# Side-chain substitutions in a minibinder against a MerR family regulator

The target is a bacterial transcriptional regulator of the MerR family, or possibly one domain of it.

Target sequence: MTTKRLEQIMMRLPGLNLPERSEYVAWAQLVELTSIEPAQVAELVDLGWITPARTGASEYLFRLRDVYRIHKLMRLVKDLDISFGGGSIIVDLLERIEELEKEIVELRRLV

The site is a mostly helical surface rich in leucine and isoleucine, and the binder is a three-helix protein of 68 residues.

Starting binder sequence: SLTKKLIELLKKAVERMEAEAEEIKESGENEERVESILKELAVMREFLSAGLGSSPEAREAFAKALNQ

A model of the two together, with the target as the first chain:
């Protein structure tokens, strides 16, 4: 994959077209949206990268924010052949870079 | 490799953001927030220069800094 293709992937990391009316999704929806496997989710929980909410019926609910993060992670691992652990760090970096970029834009507008 | 290309792209993005923040710093406005941004960008640049092959301790320190 070329550098130009990599930039296209990063610029076009898809936002999931989920309604903003629910802040959580169930396991079945998470798998459908991301193709993540149970062992991979367990690893992310063990790392503290995500913290699913547990219902009283042994069901897990995942925050919408974490679903988007998982989607980006699975894309990096699959499309760019990055290790699962390395991919999680890259997702965190991308989020923080995006946040800082927005702050810089806002600060420039206030000047 | 594709991983190296991704790291290079991130380095360039950080460098552009540093340049923009330095321009804002020269204006004298929002000094505290701008200085905080520059410090965080410097941490990111150091981590990206060391690469994903950094020691487990360095990777933990970086992840902790990102969550601050």
């Amino acid at each position: 994959m070329t550098t130009k293709r990599l930039e296209q992937i990063m610029m076009r990391l898809p936002g999931l077209n989920l309604p903003e009316r629910s802040e959580y999704v169930a396991w079945a929806q998470l798998v459908e949206l991301t193709s993540i496997e149970p062992a991979q989710v367990a690893e992310l929980v063990d790392l503290g990268w995500i913290t699913p909410a547990r219902t009283g019926a042994s069901e897990y609910l995942f925050r919408l924010r974490d679903v988007y993060r998982i989607h980006k992670l699975m894309r990096l691992v699959k499309d760019l052949d990055i290790s699962f652990g390395g991919g999680s760090i890259i997702v965190d970096l991308l989020e923080r870079i995006e946040e800082l970029e927005k702050e810089i834009v806002e600060l420039r507008r206030l000047v | 490799s594709l991983t190296k290309k991704l790291i290079e792209l991130l380095k360039k993005a950080v460098e552009r953001m540093e340049a923009e923040a330095e321009e804002i710093k020269e204006s004298g406005e929002n000094e505290e927030r701008v200085e905080s941004i520059l410090k965080e960008l410097a941490v990111m640049r150091e981590f990206l220069s060391a690469g994903l092959g950094s020691s487990p301790e360095a990777r933990e320190a970086f992840a902790k800094a990102l969550n601050q």

The starting binder follows a hydrophobic strip from target Leu80, through Ile89, Ile90, Leu93, Ile97, Leu100 and Ile104, to Leu107. Along its border, binder Glu40 and Glu23 form salt bridges with target Arg96 and Arg108, respectively.

All structures and outcomes here are computed predictions, not measurements. Each trial substitutes binder residues in the best design so far and is compared with that design, and only an improvement is carried forward.

## Helices 1 and 3 along the strip

Q: In trial 1, do methionine in place of Thr3 and glutamine in place of Lys5 improve the fit to the target?

A: No, predicted binding is about the same. Thr3 only grazes target Leu80 and Ile82, while the longer methionine rests against both and reaches Ile90, to no evident benefit. Position 5 makes no lasting target contact with either side chain.

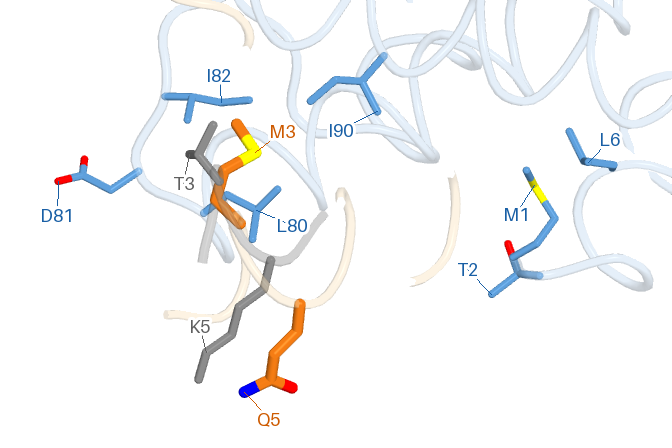
Methionine in place of Thr3 and glutamine in place of Lys5, with old side chains gray, new ones orange and target residues, including Leu80, Ile82 and Ile90, blue. These views use one predicted model apiece and draw its polar contacts as dashes; the description keeps to bonds found in a majority of the models.

Q: Should tyrosine in place of Phe62, trial 2, be avoided?

A: Not necessarily; it is predicted to be neutral. The ring, now bearing a hydroxyl, stays on target Leu93 but leaves Ile89. Binder Leu66 loses its contacts, while binder Arg59 gains a hydrogen bond to target Ser88 and a salt bridge to Asp92. Gains and losses may cancel.

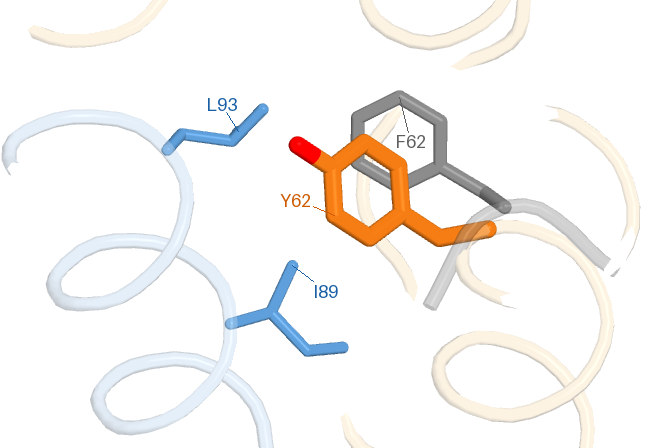
Tyrosine in place of Phe62, with target Ile89 and Leu93.

Q: Is it true that trial 3, with methionine in place of Leu10, aspartate in place of Ser55 and tyrosine in place of Phe62, leaves binding unaffected?

A: No, binding is predicted to rise, and all three are carried forward. Leu10 only skims the strip, whereas Met10 settles against target Leu93, Leu94 and Ile97, and binder Val14 now meets Ile97 too. Position 55 stays off the target. Tyr62 again gives up target Ile89, and binder Leu66 again disengages. Since Tyr62 alone is neutral, methionine's flexible reach is a plausible cause, though no trial isolates it.

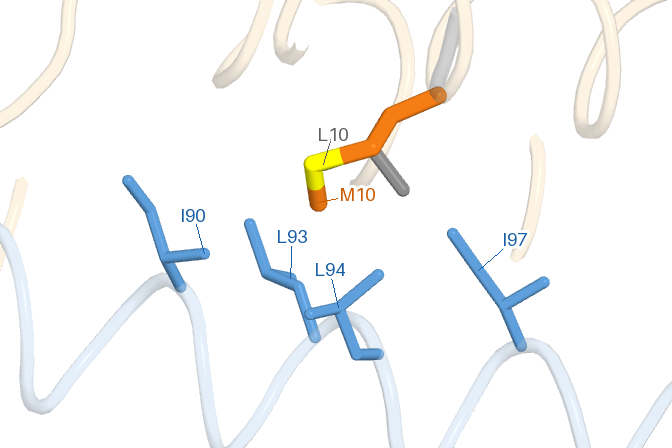
Methionine in place of Leu10, with target Ile90, Leu93, Leu94 and Ile97 and the old binder laid onto the new pose.

Q: If we put valine in place of Ile24 in trial 4, do we lose affinity?

A: No, predicted affinity is kept. The shorter side chain holds target Arg108 but lets go of Leu107. Binder Glu20 and Arg33 also lose some packing, while binder Ser27 picks up target Val111. This end seems to tolerate a small trim, but without a gain Ile24 stays.

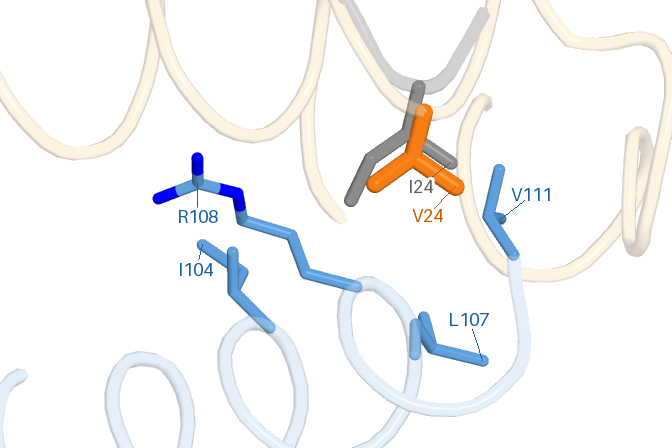
Valine in place of Ile24, with target Ile104, Leu107, Arg108 and Val111.

## Helix 2 and the middle of the strip

Q: In trial 5, do proline in place of Leu41 and glutamate in place of Arg59 weaken the interaction?

A: Yes, the predicted interaction is far weaker. Beforehand, Leu41 lies against target Leu100, and Arg59 touches target Ile89 and hydrogen-bonds to the backbone of Gly85. The variant cannot be placed reliably, so its contacts are unknown. Proline lacks the backbone hydrogen a helix needs and may disrupt helix 2, while glutamate reverses a charge at the interface. Either or both could be responsible.

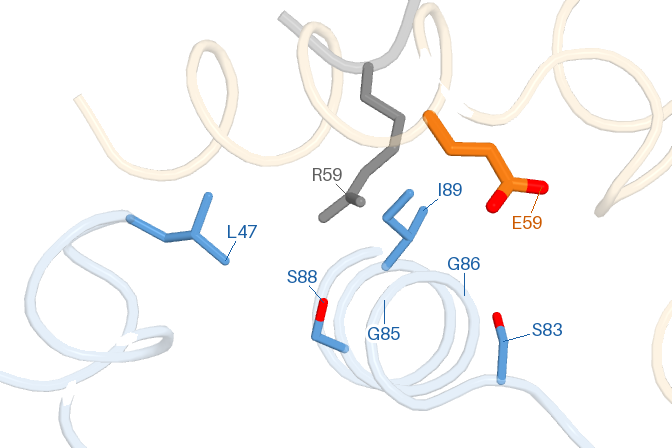
Glutamate in place of Arg59, with target Gly85, Ser88 and Ile89.

Q: Do aspartate in place of Glu23 and glycine in place of Met44, trial 6, weaken or strengthen the binder's grip?

A: They weaken the modelled grip. Asp23 preserves the salt bridge to target Arg108. Met44 covers target Arg96, Ile97 and Leu100, but glycine merely brushes Leu93. Binder Phe47 also comes off target Ile89 and Leu93, although binder Leu52 and Tyr62 gain contacts. A hollow at position 44 and a more flexible helix would explain the loss, but the two substitutions are not tested apart.

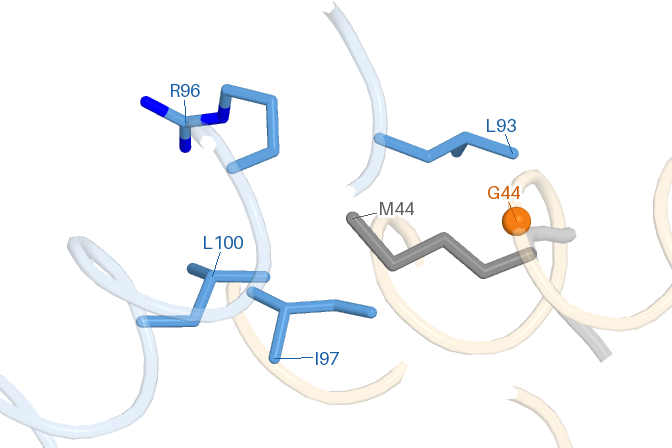
Glycine in place of Met44, with target Leu93, Arg96, Ile97 and Leu100.

## The two ends of the interface

Q: In trial 7, does leucine in place of Thr3 improve complementarity with the target?

A: Yes, predicted binding improves, and Leu3 is carried forward. The contacts do not explain this: Thr3 by now rests on target Ile82, while leucine only lightly touches Leu80, Ile82 and Ile90. Leucine favors a helix and suits a greasy patch, but so does methionine, which brings no gain in the earlier setting of trial 1.

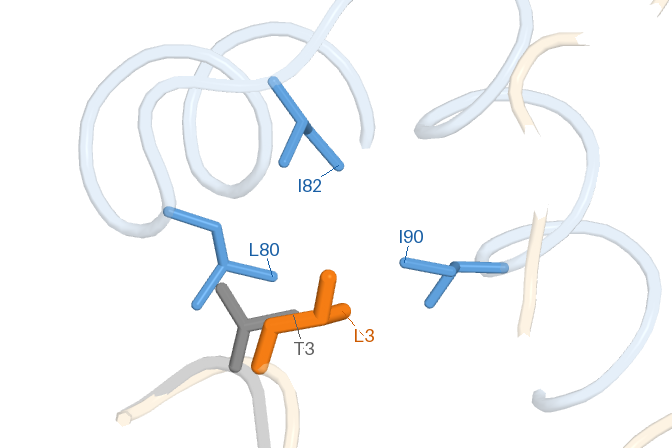
Leucine in place of Thr3, with target Leu80, Ile82 and Ile90.

Q: Should we avoid the combination in trial 8: lysine in place of Leu2, phenylalanine in place of Leu48 and asparagine in place of Ser54?

A: Not necessarily; its computed effect is neutral. Lysine lies on target Leu80 as leucine does, presumably through its hydrocarbon stem. Phe48 makes only glancing contact with target Leu93 and Ile97, little more than Leu48, and position 54 stays unengaged. Binder Leu52 slips off target Ile90.

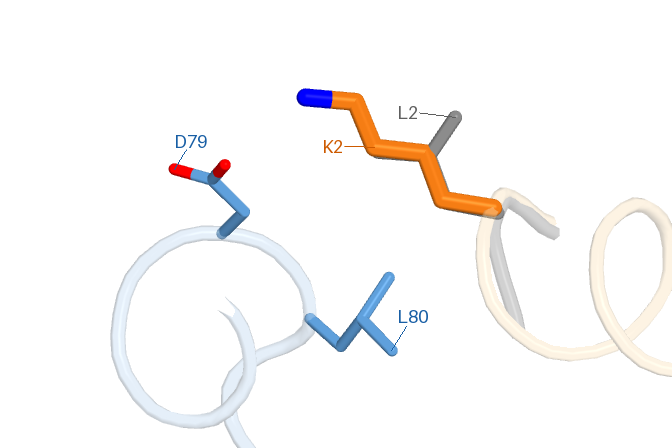
Lysine in place of Leu2, with target Asp79 and Leu80.

Q: If trial 9 puts lysine in place of Leu2 and valine in place of Glu29, do we lose affinity?

A: No, we gain predicted affinity, and both are carried forward. Lys2 keeps the contact with target Leu80. In the loop after helix 1, Glu29 meets only target Val111, whereas valine meets Leu110 as well, and binder Ile24 and Ser27 close in on target Val111. Binder Arg16 loses its salt bridge to target Glu101. A nonpolar loop residue plausibly suits this hydrophobic tip, although Val29 is never tried alone.

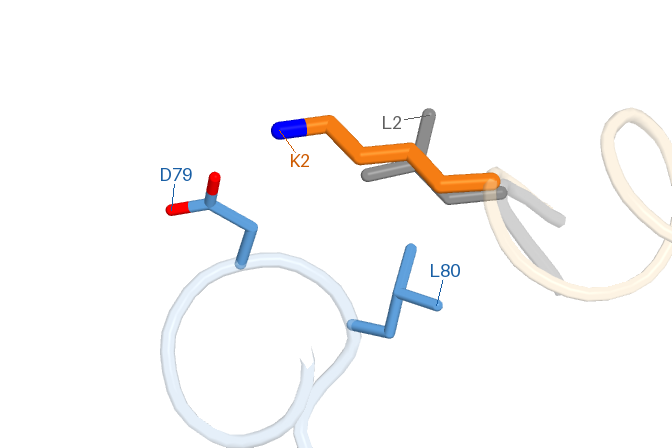
Lysine in place of Leu2, with target Asp79 and Leu80 and the old binder laid onto the new pose.

Q: Does histidine in place of Arg33, trial 10, weaken the interaction?

A: No, the modelled interaction is essentially unaffected. Arginine forms a salt bridge with target Glu103 but sits near the positive charge of target Arg96. Histidine hydrogen-bonds to Glu103 and leans on target Leu107, so new packing and less repulsion may offset the lost bridge.

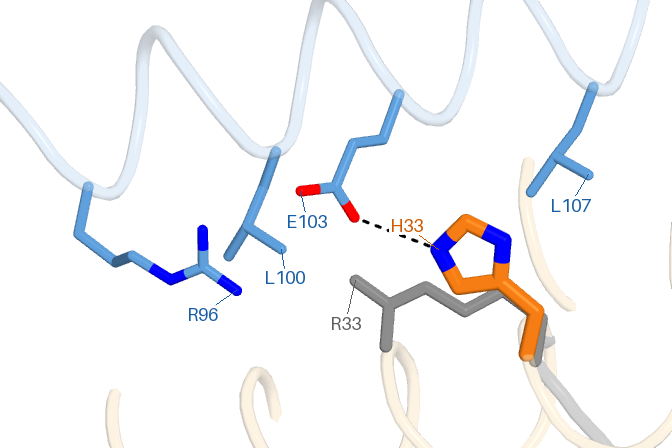
Histidine in place of Arg33, with target Arg96, Glu103 and Leu107.

Q: In trial 11, does aspartate in place of Asn30 loosen or tighten the grip?

A: Neither; the predicted grip is essentially unchanged. These similarly shaped side chains both rest on target Leu107 from the loop, and the added charge finds no partner on the target.

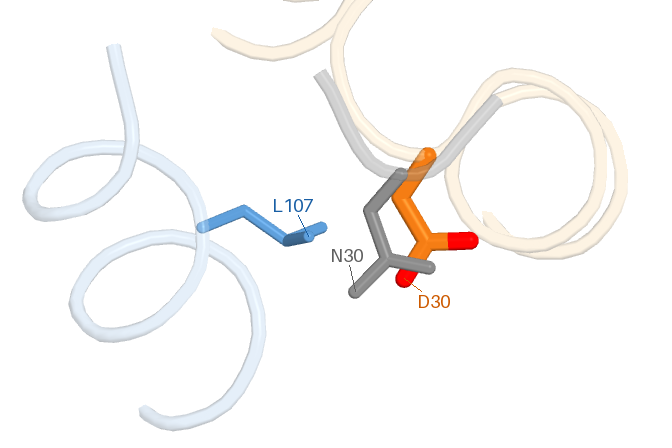
Aspartate in place of Asn30, with target Leu107.

## The face of helix 1 and the flank of helix 3

Q: Does trial 12, with arginine in place of Leu9, aspartate in place of Glu23 and methionine in place of Leu41, improve the fit?

A: No, predicted binding stays level. Leu9 sits against target Ile9, which arginine only grazes. Asp23 loses the salt bridge to target Arg108, but binder Glu20 takes it over. Position 41 exchanges target Leu100 for Ile104, apparently an even hydrophobic trade.

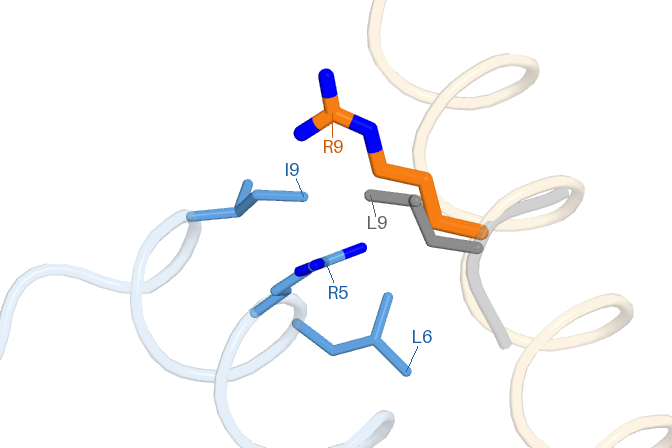
Arginine in place of Leu9, with target Arg5, Leu6 and Ile9.

Q: Should leucine in place of Ala58 and phenylalanine in place of Leu66, trial 13, be avoided?

A: Not necessarily; the pair is predicted to be neutral. Neither helix 3 position holds a lasting target contact before or after, so the extra hydrophobic bulk seems to go unused.

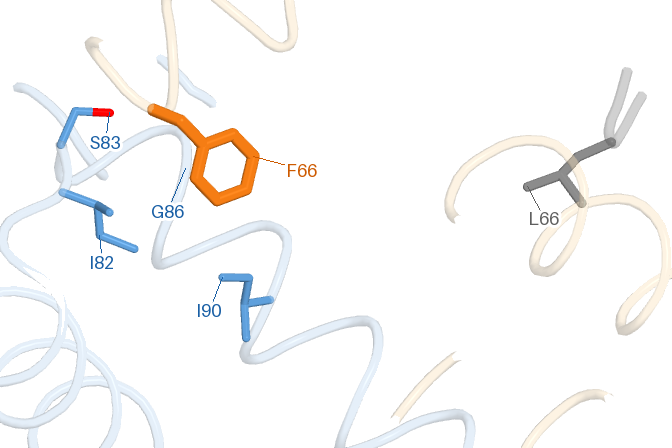
Phenylalanine in place of Leu66, with target Ile82, Ser83, Gly86 and Ile90 and the old binder laid onto the new pose.

Q: Is it true that trial 14, with valine in place of Met17, histidine in place of Glu23 and methionine in place of Val29, leaves binding unaffected?

A: No, predicted binding drops sharply. Met17 spans target Ile97, Leu100, Glu101 and Ile104, while the short valine retains only Glu101. His23 loses target Arg108, though binder Glu20 again steps in, and Met29 keeps target Val111 but loses Leu110. Uncovering the hydrophobic middle of the strip is a likely cost, but the three effects cannot be separated.

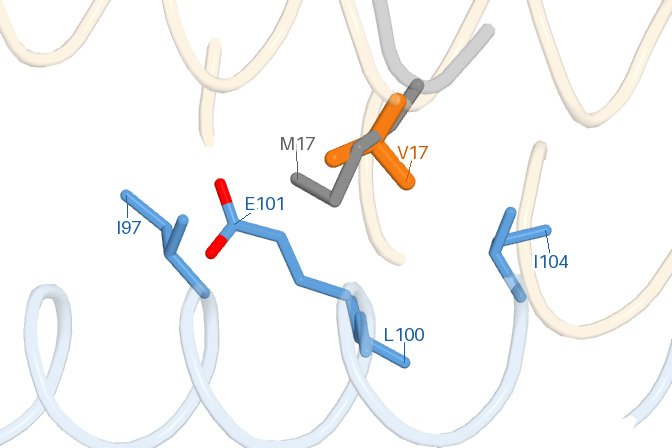
Valine in place of Met17, with target Ile97, Leu100, Glu101 and Ile104.

Q: If trial 15 puts glycine in place of Ala13 and lysine in place of Ile24, do we lose affinity?

A: Yes, predicted affinity falls steeply. Glycine gives up alanine's faint contacts with target Leu6, Ile97 and Glu101. Lys24 keeps target Leu107 and Arg108 and hydrogen-bonds to the backbone of Ile104, but loses Val111. Binder Ser27 and Val29 also lose contacts at the tip. Glycine may destabilize helix 1, and lysine's charge may disturb the nonpolar cluster.

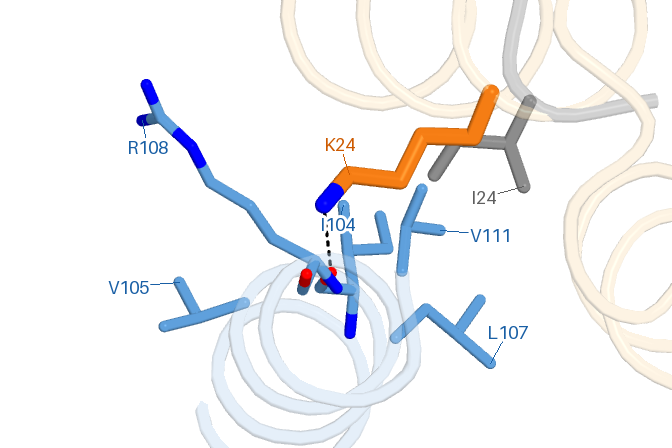
Lysine in place of Ile24, with target Ile104, Leu107, Arg108 and Val111.

## The rim of the interface

Q: In trial 16, do histidine in place of Arg33 and alanine in place of Glu57 weaken the interaction?

A: No, the computed interaction is much the same. Histidine again replaces the salt bridge to target Glu103 with a hydrogen bond and meets Leu107. Position 57, in helix 3, stays out of the interface.

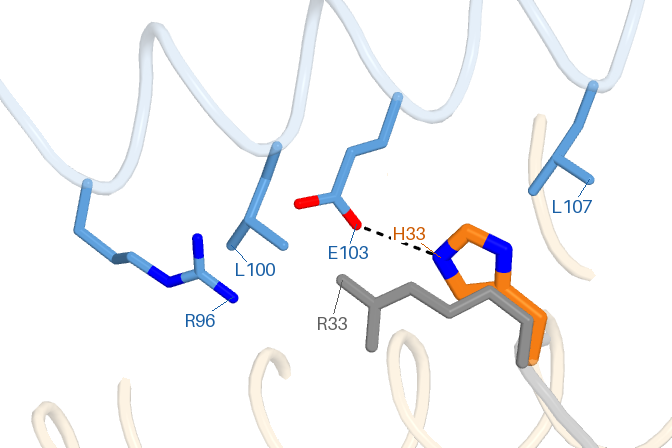
Histidine in place of Arg33, with target Arg96, Leu100, Glu103 and Leu107.

Q: Does leucine in place of Ala58 alone, trial 17, weaken or strengthen the grip?

A: Neither; the expected grip hardly changes. Alanine has no lasting target contact, and leucine just brushes target Ile89, probably burying little surface. The salt bridge from binder Arg16 to target Glu101 returns without evident benefit.

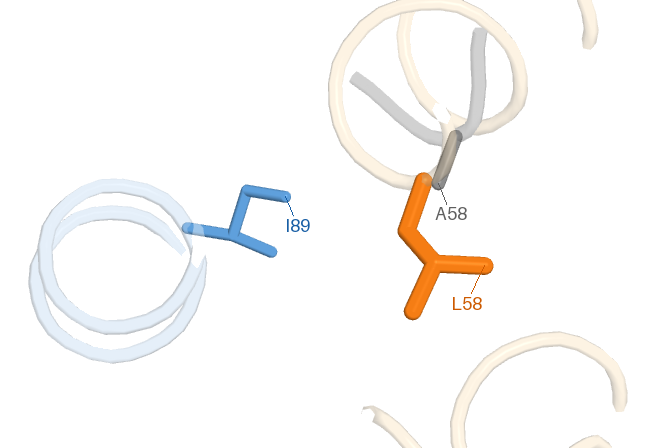
Leucine in place of Ala58, with target Ile89.

Q: In trial 18, do histidine in place of Arg33, alanine in place of Glu57 and leucine in place of Ala58 together improve complementarity?

A: No, predicted binding is unchanged. His33 meets target Glu103 and Leu107 as in its earlier trials, and positions 57 and 58 remain unengaged. Combining these neutral changes reveals no hidden advantage.

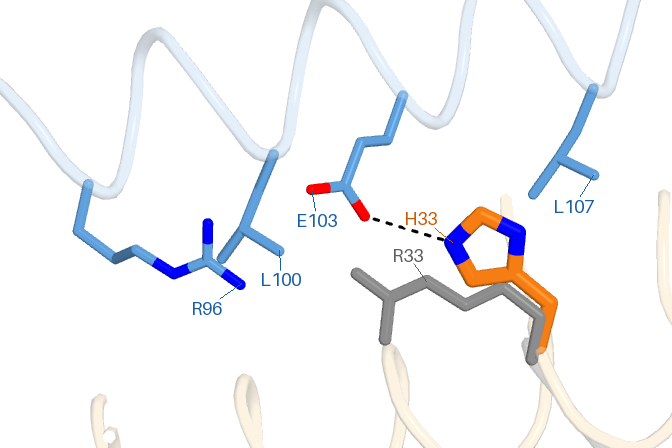
Histidine in place of Arg33, beside target Arg96, Glu103 and Leu107.

Q: Does trial 19, with aspartate in place of Leu9, tyrosine in place of Glu23 and methionine in place of Leu52, improve the fit?

A: No, modelled binding is about the same. Asp9 trades packing against target Ile9 for a salt bridge with Arg5. Tyr23 lies on target Arg108 and Val111, leaving the salt bridge to binder Glu20. Met52, in a loop, adds target Ile90 to leucine's partners, Ile89 and Leu93. These positions appear to accept alternative contacts.

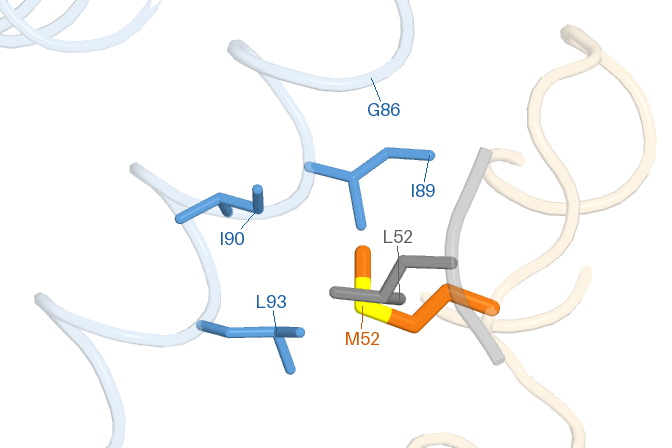
Methionine in place of Leu52, with target Gly86, Ile89, Ile90 and Leu93.

## The whole interface

The best design overall comes from trial 9 and is predicted to bind far better than the start. It carries the new residues Lys2, Leu3, Met10, Val29, Asp55 and Tyr62.

Final binder sequence: SKLKKLIELMKKAVERMEAEAEEIKESGVNEERVESILKELAVMREFLSAGLGSDPEAREAYAKALNQ

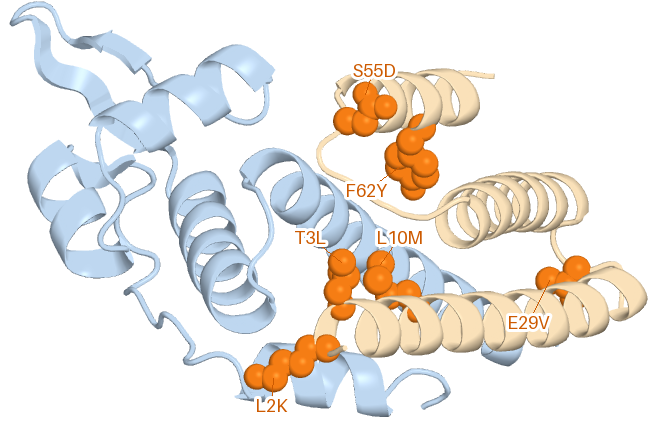
The final complex, with the target pale blue, the binder pale orange and the side chains that differ from the start as orange spheres.

The predictions favor continuous nonpolar cover of the target's strip. Long, flexible side chains occupy the middle, where binder Met10, Met17 and Met44 converge on target Ile97, and binder Ile37 and Leu41 cover target Leu100. Binder Phe47, Leu52 and Tyr62 gather around target Leu93. At the ends, the favored design sets Ile24 and Val29 against the target's tip, from Leu107 to Val111, and has leucine at binder position 3, the only substitution predicted to help when tried alone.

Along the border, binder Glu23, Arg33, Glu40 and Arg59 pair with target Arg108, Glu103, Arg96 and Asp92, respectively. The bridges from positions 23 and 33 appear replaceable when another polar contact takes over, and extra bulk at binder positions 48, 58 and 66 brings no predicted gain.

Every predicted loss involves several substitutions, so the cautions are inferences. They argue against proline or glycine within the binder's contacting helices, shortening Met17 or Met44, placing a charge at position 24 and reversing the charge of Arg59.